# Designing a minibinder against a Panagrolaimus DUF4440 protein

A phenylalanine on one of the target's strands is the landmark of this site: three residues of the starting binder, an 87-residue helical minibinder, gather against it. The target is a DUF4440 domain-containing protein from Panagrolaimus, possibly just one domain of it.

Target sequence: MTFSKEEAEKVKKHFHDETMKYFMAKDVKGLTSLYHPDAVLIHQGKWCAYGTDEISKKNEEIVNMTWDFDIKEVSTEATGDGKFVVHKSEFTGKQDPSKKGWFAQIYMKGEDGKYLIVHDIFSM

Starting binder: ELSFEEIEELAKNAKDPIDFIAVLYALLRDDKEYRKEVYKILSKEDLDEDDEKELYKIAKKILKKKGSKISEEALEYALDQLFKFIN

Predicted structure:
Amino acid sequence: MTFSKEEAEKVKKHFHDETMKYFMAKDVKGLTSLYHPDAVLIHQGKWCAYGTDEISKKNEEIVNMTWDFDIKEVSTEATGDGKFVVHKSEFTGKQDPSKKGWFAQIYMKGEDGKYLIVHDIFSM
Amino acid sequence: ELSFEEIEELAKNAKDPIDFIAVLYALLRDDKEYRKEVYKILSKEDLDEDDEKELYKIAKKILKKKGSKISEEALEYALDQLFKFIN
């Protein structure tokens, strides 16, 4: 009865789809709603945002970035009970290969059964 | 949202590398006194062995503060897995 790889991939796909939806709509509130109130968002080497107020301010900047990237999954795994799902991907600009990086996210299952991002780090 | 008791339960049941990453994340995120110092290190562009040793020292301080039974060996392993994950 272990939380499966397929189930972990569904959780990751949910966050991918929601992130793309909110990003394309430039929906800062939507993007921020994906984060746990005590989450951390890290731009490696640049800044760190703690909690949804600081994360929202960073998302105002992030939604205005040009996102035309190929994304390659590196890994998506879960704890056996499904409490945490950990995901890492790499990305490369479709028109500019020098725009490349990676991101890693941890999703935590709440008491209501919904996942939220609790840790989000990217390098670019 | 996770109590320290829940963090220790996760540690007791940890089997795979991902379990240890989850335990370490929960431990390091929970403590407001050390959180800023932790994320100052984790936000560095190039993390190295000295950074891992510093995070280890911080994690030990948190465990001591909480009176934790989580072993030093489990903590070292968890840090190694976290560094592989974010590098």
């Amino acid at each position: 009865m272990t939380f499966s790889k397929e189930e972990a991939e569904k959780v990751k796909k949910h966050f991918h789809d929601e992130t793309m939806k909110y990003f394309m709509a430039k929906d800062v509130k939507g993007l921020t709603s994906l984060y746990h109130p005590d989450a951390v968002l890290i731009h490696q080497g640049k800044w760190c945002a703690y909690g949804t107020d600081e994360i929202s301010k960073k998302n105002e900047e992030i939604v205005n970035m040009t996102w035309d990237f190929d994304i390659k999954e590196v890994s998506t795994e879960a704890t056996g009970d499904g409490k945490f799902v950990v995901h890492k991907s790499e990305f490369t600009g479709k028109q500019d290969p020098s725009k490349k990086g990676w991101f890693a996210q941890i999703y935590m299952k709440g008491e209501d059964g919904k996942y939220l991002i609790v840790h989000d780090i990217f390098s670019m | 949202e996770l109590s320290f008791e829940e963090i220790e339960e996760l540690a007791k049941n940890a089997k795979d590398p991902i379990d240890f990453i989850a335990v370490l994340y929960a431990l390091l995120r929970d403590d407001k006194e050390y959180r800023k110092e932790v994320y100052k290190i984790l936000s560095k562009e190039d993390l190295d062995e000295d950074d891992e040793k510093e995070l280890y020292k911080i994690a030990k301080k948190i465990l001591k503060k909480k009176g934790s039974k989580i072993s030093e060996e489990a903590l070292e392993y968890a840090l190694d897995q976290l560094f592989k994950f974010i590098n």

That landmark is the target's Phe84, met by binder Leu2, Leu10 and Ala22. Binder helix 2 lies across the neighbouring strands, helix 3 reaches target Tyr50 and the Gln44–Gly45 loop, and helix 5 sits by target Val86 and Lys88.

The structures and binding outcomes here are all predictions, with no experimental measurements behind them. Mutations are always in the binder, and each variant is built on and compared with the running best.

## Tyr25→Met and Phe85→Tyr

It would seem from the prediction that Tyr25→Met with Phe85→Tyr lowers affinity. Tyr25 originally rests on target Ile106, Val118 and His119, hydrogen-bonding to the Val118 backbone, while Phe85 covers target Val86, His87 and Ala104. The variant has no reliable pose. Methionine gives up a hydroxyl and tyrosine brings one to a greasy patch, so either could be responsible.

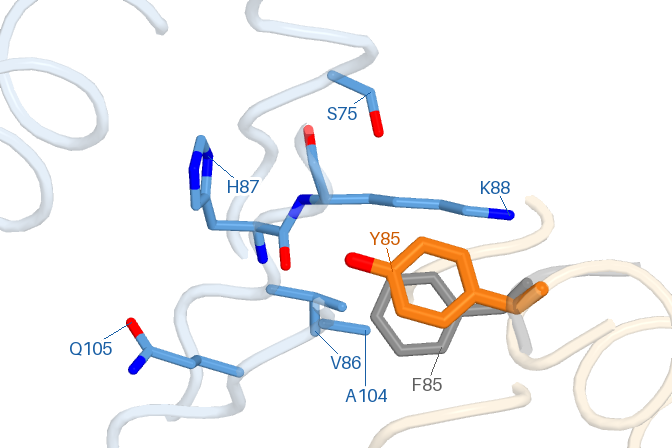
Phe85→Tyr near target Val86, His87 and Ala104, with the old side chain gray, the new one orange and target residues blue. Only one of the repeated predictions is pictured each time, with dashes for its possible hydrogen bonds; the text counts only contacts that most of the models share.

## Ile18→Tyr, Asp19→Thr and Phe85→Gln

Ile18→Tyr, Asp19→Thr and Phe85→Gln together are expected to weaken binding. Ile18 lies against target Glu77, Ala78 and Val86, and Asp19 grazes target Thr79 and Gly80. No dependable complex emerges. Crowding at 18 and polarity at 85 are both plausible causes.

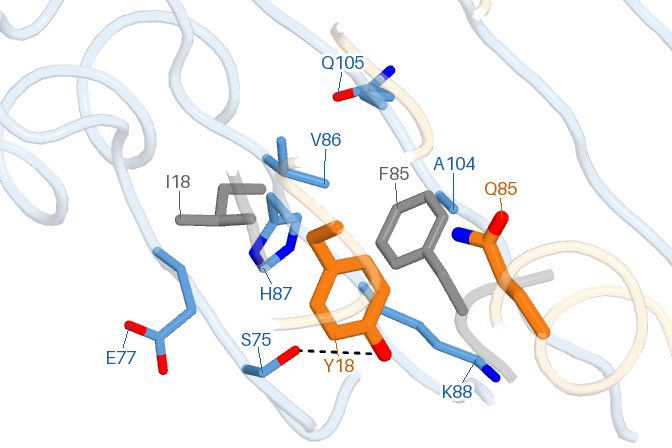
Ile18→Tyr and Phe85→Gln with target Glu77, Val86, Lys88 and Ala104.

## Glu1→Asp, Leu10→Tyr and Leu42→Ile

The sequence containing Glu1→Asp, Leu10→Tyr and Leu42→Ile is predicted to bind about as tightly, and is not kept. Tyr10 retains leucine's contact with target Phe84 and adds hydrogen bonds to target Thr79 and Asp81. Asp1 trades target Met108 for a hydrogen bond to His36, but approaches the like-charged Asp38, perhaps cancelling any gain. Binder position 42 stays marginal.

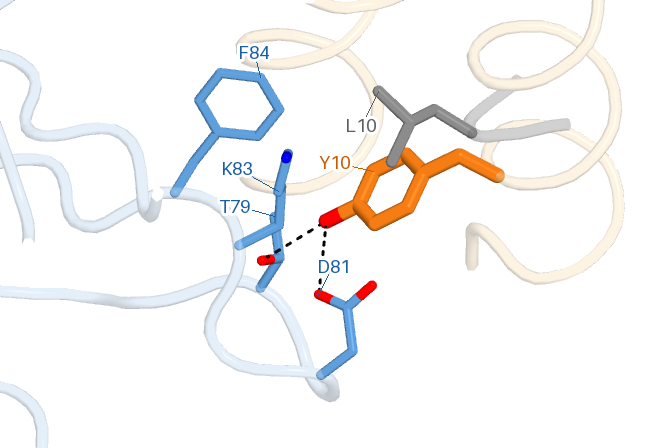
Leu10→Tyr beside target Thr79, Asp81 and Phe84.

## Phe85→Leu and Asn87→Gln

The computed verdict on Phe85→Leu with Asn87→Gln is stabilizing for binding, and this becomes the running best. Leu85 keeps target Val86, Ala104 and the backbone hydrogen bond to Lys88, while its packing shifts from His87 to Lys88. Where Asn87 only brushed target Lys88, Gln87 bonds to it through its backbone, and binder Ile86 gains a backbone bond to target Gln44. A smaller hydrophobe may let the helix end settle better.

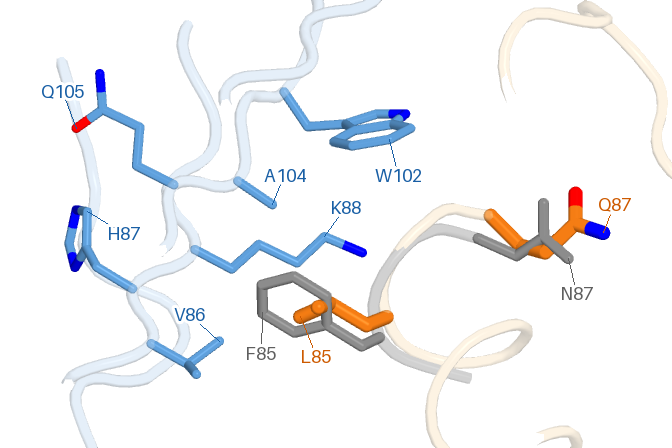
Phe85→Leu and Asn87→Gln with target Val86, Lys88, Trp102 and Ala104.

## Glu6→Asp, Ala22→Tyr and Lys84→Met

Glu6→Asp, Ala22→Tyr and Lys84→Met would seem to leave predicted affinity far lower. Binder Glu6 and Lys84 only skim target Lys83 and Lys88, respectively, but Ala22 sits directly against target Phe84. The variant cannot be placed with confidence. My suspect is a tyrosine ring forced into a methyl-sized space.

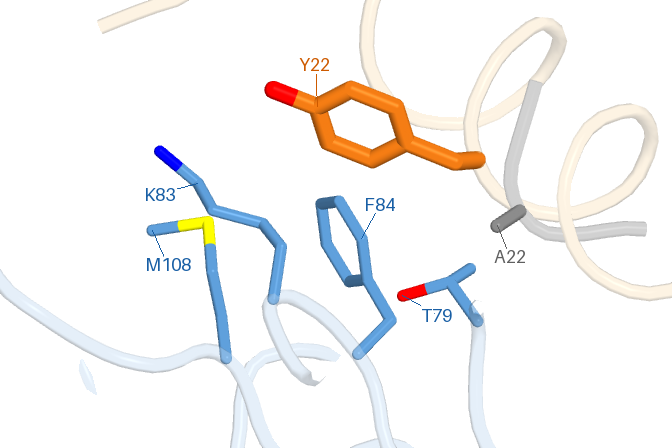
Ala22→Tyr near target Thr79, Phe84 and Met108.

## Leu2→Ile, Glu45→Met and Leu85→Phe

Leu2→Ile, Glu45→Met and Leu85→Phe are expected to weaken binding. The contacts don't explain it: Phe85 and Met45 keep their predecessors' partners, Ile2 adds target Lys83, and binder Glu6 even forms a salt bridge with that lysine. The result fits a preference for leucine at 85 without isolating it.

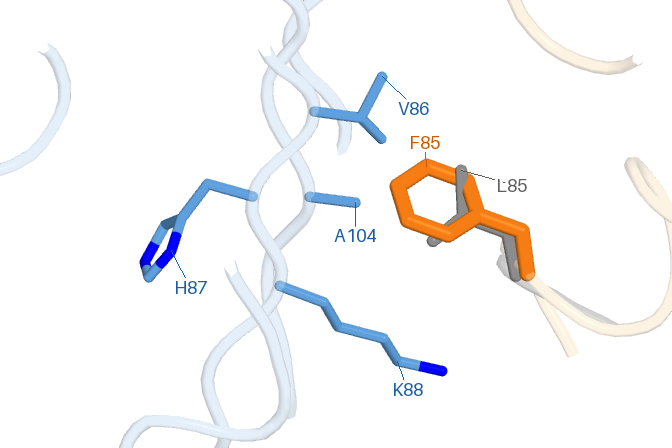
Leu85→Phe against target Val86, Lys88 and Ala104.

## Ile18→Val

The sequence containing Ile18→Val is modelled to bind far more tightly and becomes the running best. Isoleucine touches target Glu77 and Val86; valine reaches Ala78 too, although binder Leu2 loses target Met108. This mutation comes alone, so it earns the credit. Removing one carbon probably lets helix 2 seat more comfortably on the strands.

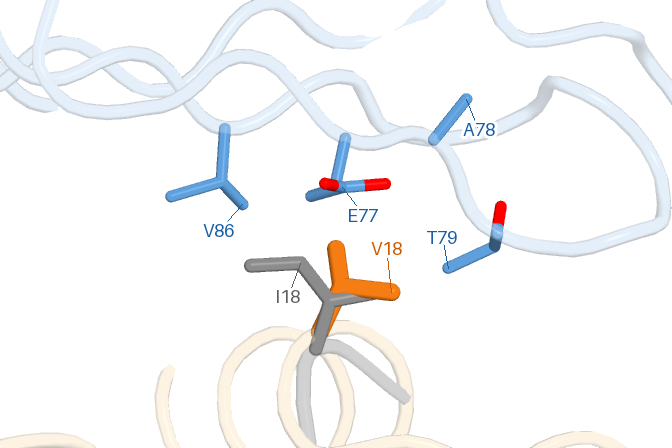
Ile18→Val with target Glu77, Ala78, Thr79 and Val86.

## Lys40→Arg

For Lys40→Arg, the predicted verdict is neutral, so lysine stays. Neither side chain at this helix 3 position holds a lasting contact with the target, and the charge is unchanged.

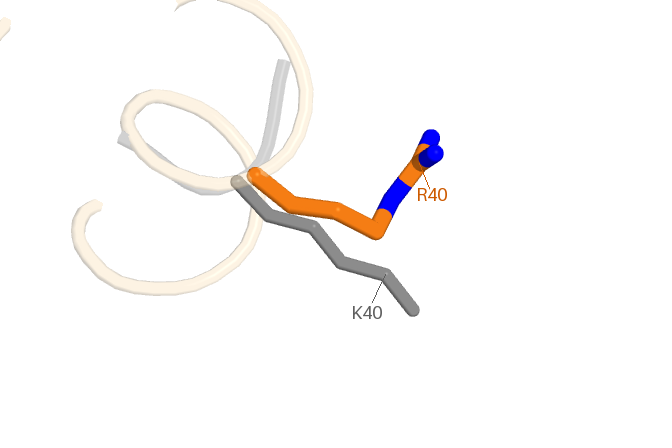
Lys40→Arg, with no target residue close enough to be drawn.

## Arg29→Gln and Leu85→Glu

It would seem that Arg29→Gln with Leu85→Glu leaves computed affinity much lower. Arg29 only lightly touches target Asp38 here, whereas Leu85 covers target Val86 and Ala104. No convincing pose remains. Burying a carboxylate on that patch is probably costly despite nearby Lys88, though losing arginine's charge may contribute.

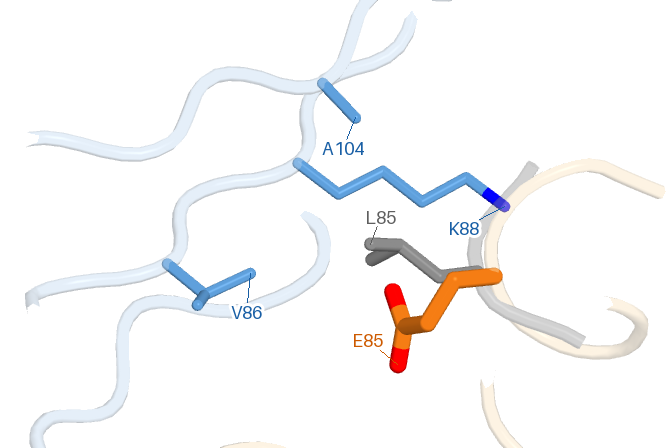
Leu85→Glu by target Val86, Lys88 and Ala104.

## Tyr25→Gln and Leu85→Phe

Tyr25→Gln with Leu85→Phe is expected to weaken binding sharply. Tyr25 spans target Phe84, Ile106, Val118 and His119, and the variant loses any trustworthy pose. Phe85 has been compatible with a pose before, which casts suspicion on placing a flexible, polar glutamine on this largely nonpolar surface.

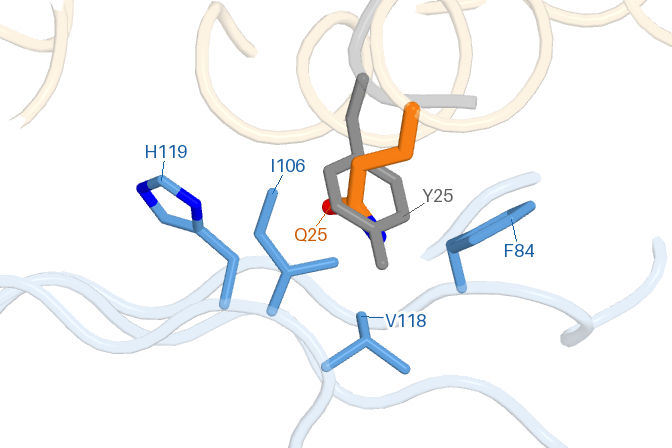
Tyr25→Gln, laid onto the earlier design's pose, with target Phe84, Ile106, Val118 and His119.

## Tyr25→Thr, Ser43→Gly and Tyr56→Phe

The sequence containing Tyr25→Thr, Ser43→Gly and Tyr56→Phe is predicted to bind more tightly and takes over as the running best. Thr25 keeps only target Ile106 and His119, but its neighbours gain: binder Ile21 meets target Val86, Arg29 meets target Val118, and Arg35 forms a salt bridge with target Asp38. Gly43 preserves the backbone bond to target Gly45, and position 56 stays off the interface. As at 18, a short branched residue may permit a closer fit, though the credit is shared.

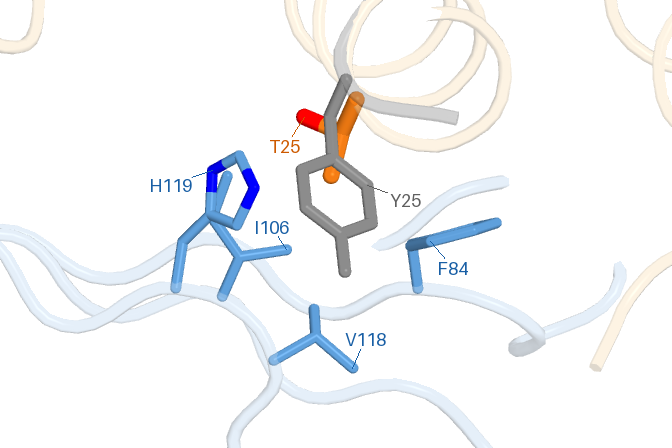
Tyr25→Thr with target Phe84, Ile106, Val118 and His119.

## Ala22→Gly, Thr25→Asp and Leu85→Ser

The modelled verdict on Ala22→Gly, Thr25→Asp and Leu85→Ser is strongly destabilizing for binding. The original residues pack against target Phe84, Ile106 and Val86, respectively, and no credible pose survives their replacement. Each mutation removes nonpolar surface, and glycine may also loosen helix 2.

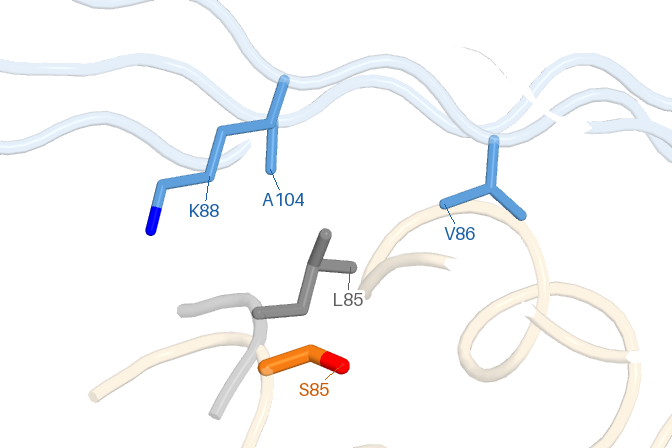
Leu85→Ser, laid onto the earlier design's pose, with target Val86, Lys88 and Ala104.

## Lys36→Tyr, Lys40→Trp and Gln87→Met

Lys36→Tyr, Lys40→Trp and Gln87→Met would seem to cut predicted affinity severely. Lys36 packs against target Tyr50 and bonds to it through its backbone; Tyr36 scarcely reaches it, and Trp40 loses lysine's faint contact there. Met87 retains the backbone bond to target Lys88. Binder Ile21, Arg29 and Tyr39 each lose a contact too, suggesting that the bulky rings shift the binder.

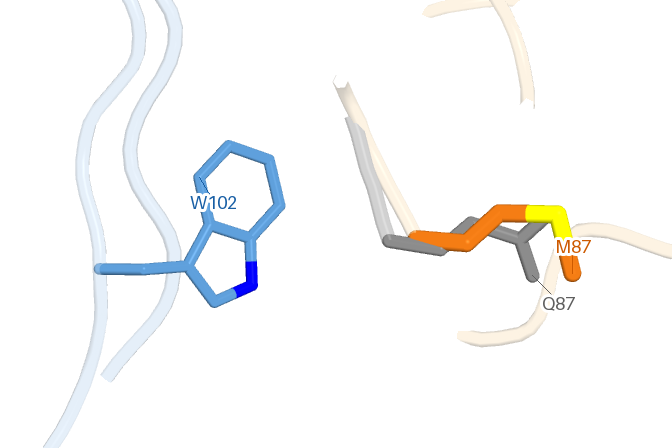
Gln87→Met near target Trp102.

## Asp19→Glu

Asp19→Glu alone is expected to weaken binding greatly. Aspartate just brushes target Thr79 and Gly80, yet with glutamate the binder has no dependable placement. Such light contacts don't explain the loss. Aspartate may help organize the start of helix 2, which would also fit the earlier variant carrying threonine here.

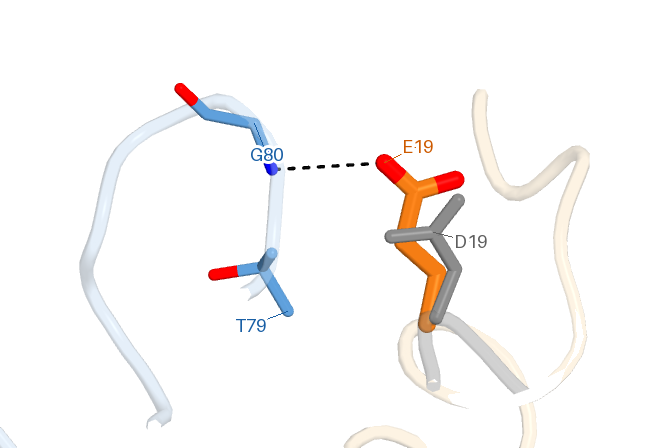
Asp19→Glu beside target Thr79 and Gly80.

## Leu82→Phe

The sequence containing Leu82→Phe is computed to bind with much the same tightness, so leucine stays. Leu82 has no persistent target contact, while the ring just reaches target Ile106, His119 and Ile121. Binder Arg35 gains target Tyr50, Tyr39 exchanges target Ile42 for Cys48, and Leu42 loses its backbone bond to target Gln44. The changes apparently balance.

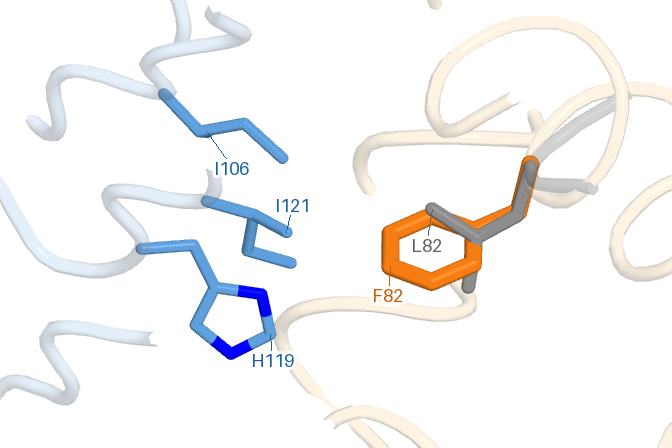
Leu82→Phe near target Ile106, His119 and Ile121.

## Leu28→Val, Asp30→Gln and Glu45→Leu

The predicted verdict on Leu28→Val, Asp30→Gln and Glu45→Leu is stabilizing, and all three are carried forward. Positions 28 and 30 make no sustained target contact before or after. Leu45 skims target Gln44 and Gly45 as glutamate does, adding a touch of Ser123, while binder Ile21 loses target Val86. The contacts offer no clear explanation; shedding two negative charges might help.

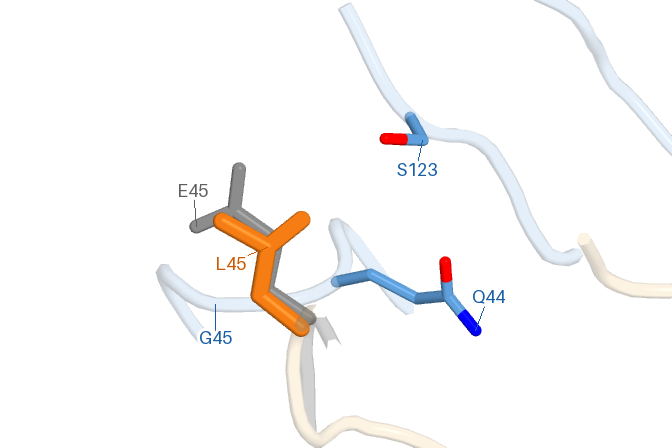
Glu45→Leu with target Gln44, Gly45 and Ser123.

## What this target wants from a binder

The best design overall carries Ile18→Val, Tyr25→Thr, Leu28→Val, Asp30→Gln, Ser43→Gly, Glu45→Leu, Tyr56→Phe, Phe85→Leu and Asn87→Gln. It is predicted to bind far better than the starting binder, with a confidently modelled interface.

Final binder: ELSFEEIEELAKNAKDPVDFIAVLTALVRQDKEYRKEVYKILGKLDLDEDDEKELFKIAKKILKKKGSKISEEALEYALDQLFKLIQ

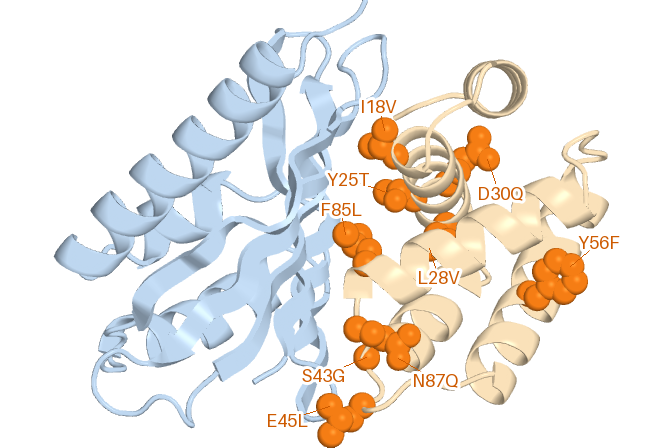
The whole final complex, with the target pale blue, the binder pale orange and side chains that differ from the start as orange spheres.

The predictions favor compact side chains where helix 2 crosses the strands: valine at 18 against target Glu77, Ala78 and Val86, alanine at 22 against target Phe84, and threonine at 25 against target Ile106 and His119. Binder Leu2 and Leu10 complete the cover over Phe84. At 85 they favor leucine, a medium-sized hydrophobe over target Val86 and Ala104.

Around that core, the favored design keeps Arg29 by target His36 and Asp38, Lys36 on target Tyr50, and Tyr39 on target Val40, Tyr50 and His119. Binder positions 42, 43 and 86 make backbone hydrogen bonds to the target's Gln44–Gly45 loop, and 85 and 87 do so to target Lys88.

The predictions argue against polar or charged residues at 85, tyrosine at 18 or 22, glycine at 22, methionine, glutamine or aspartate at 25, and paired aromatics at 36 and 40, although all of these come from combined mutations. The cleanest lessons come from single mutations: trim position 18 to valine, and don't lengthen Asp19 to glutamate.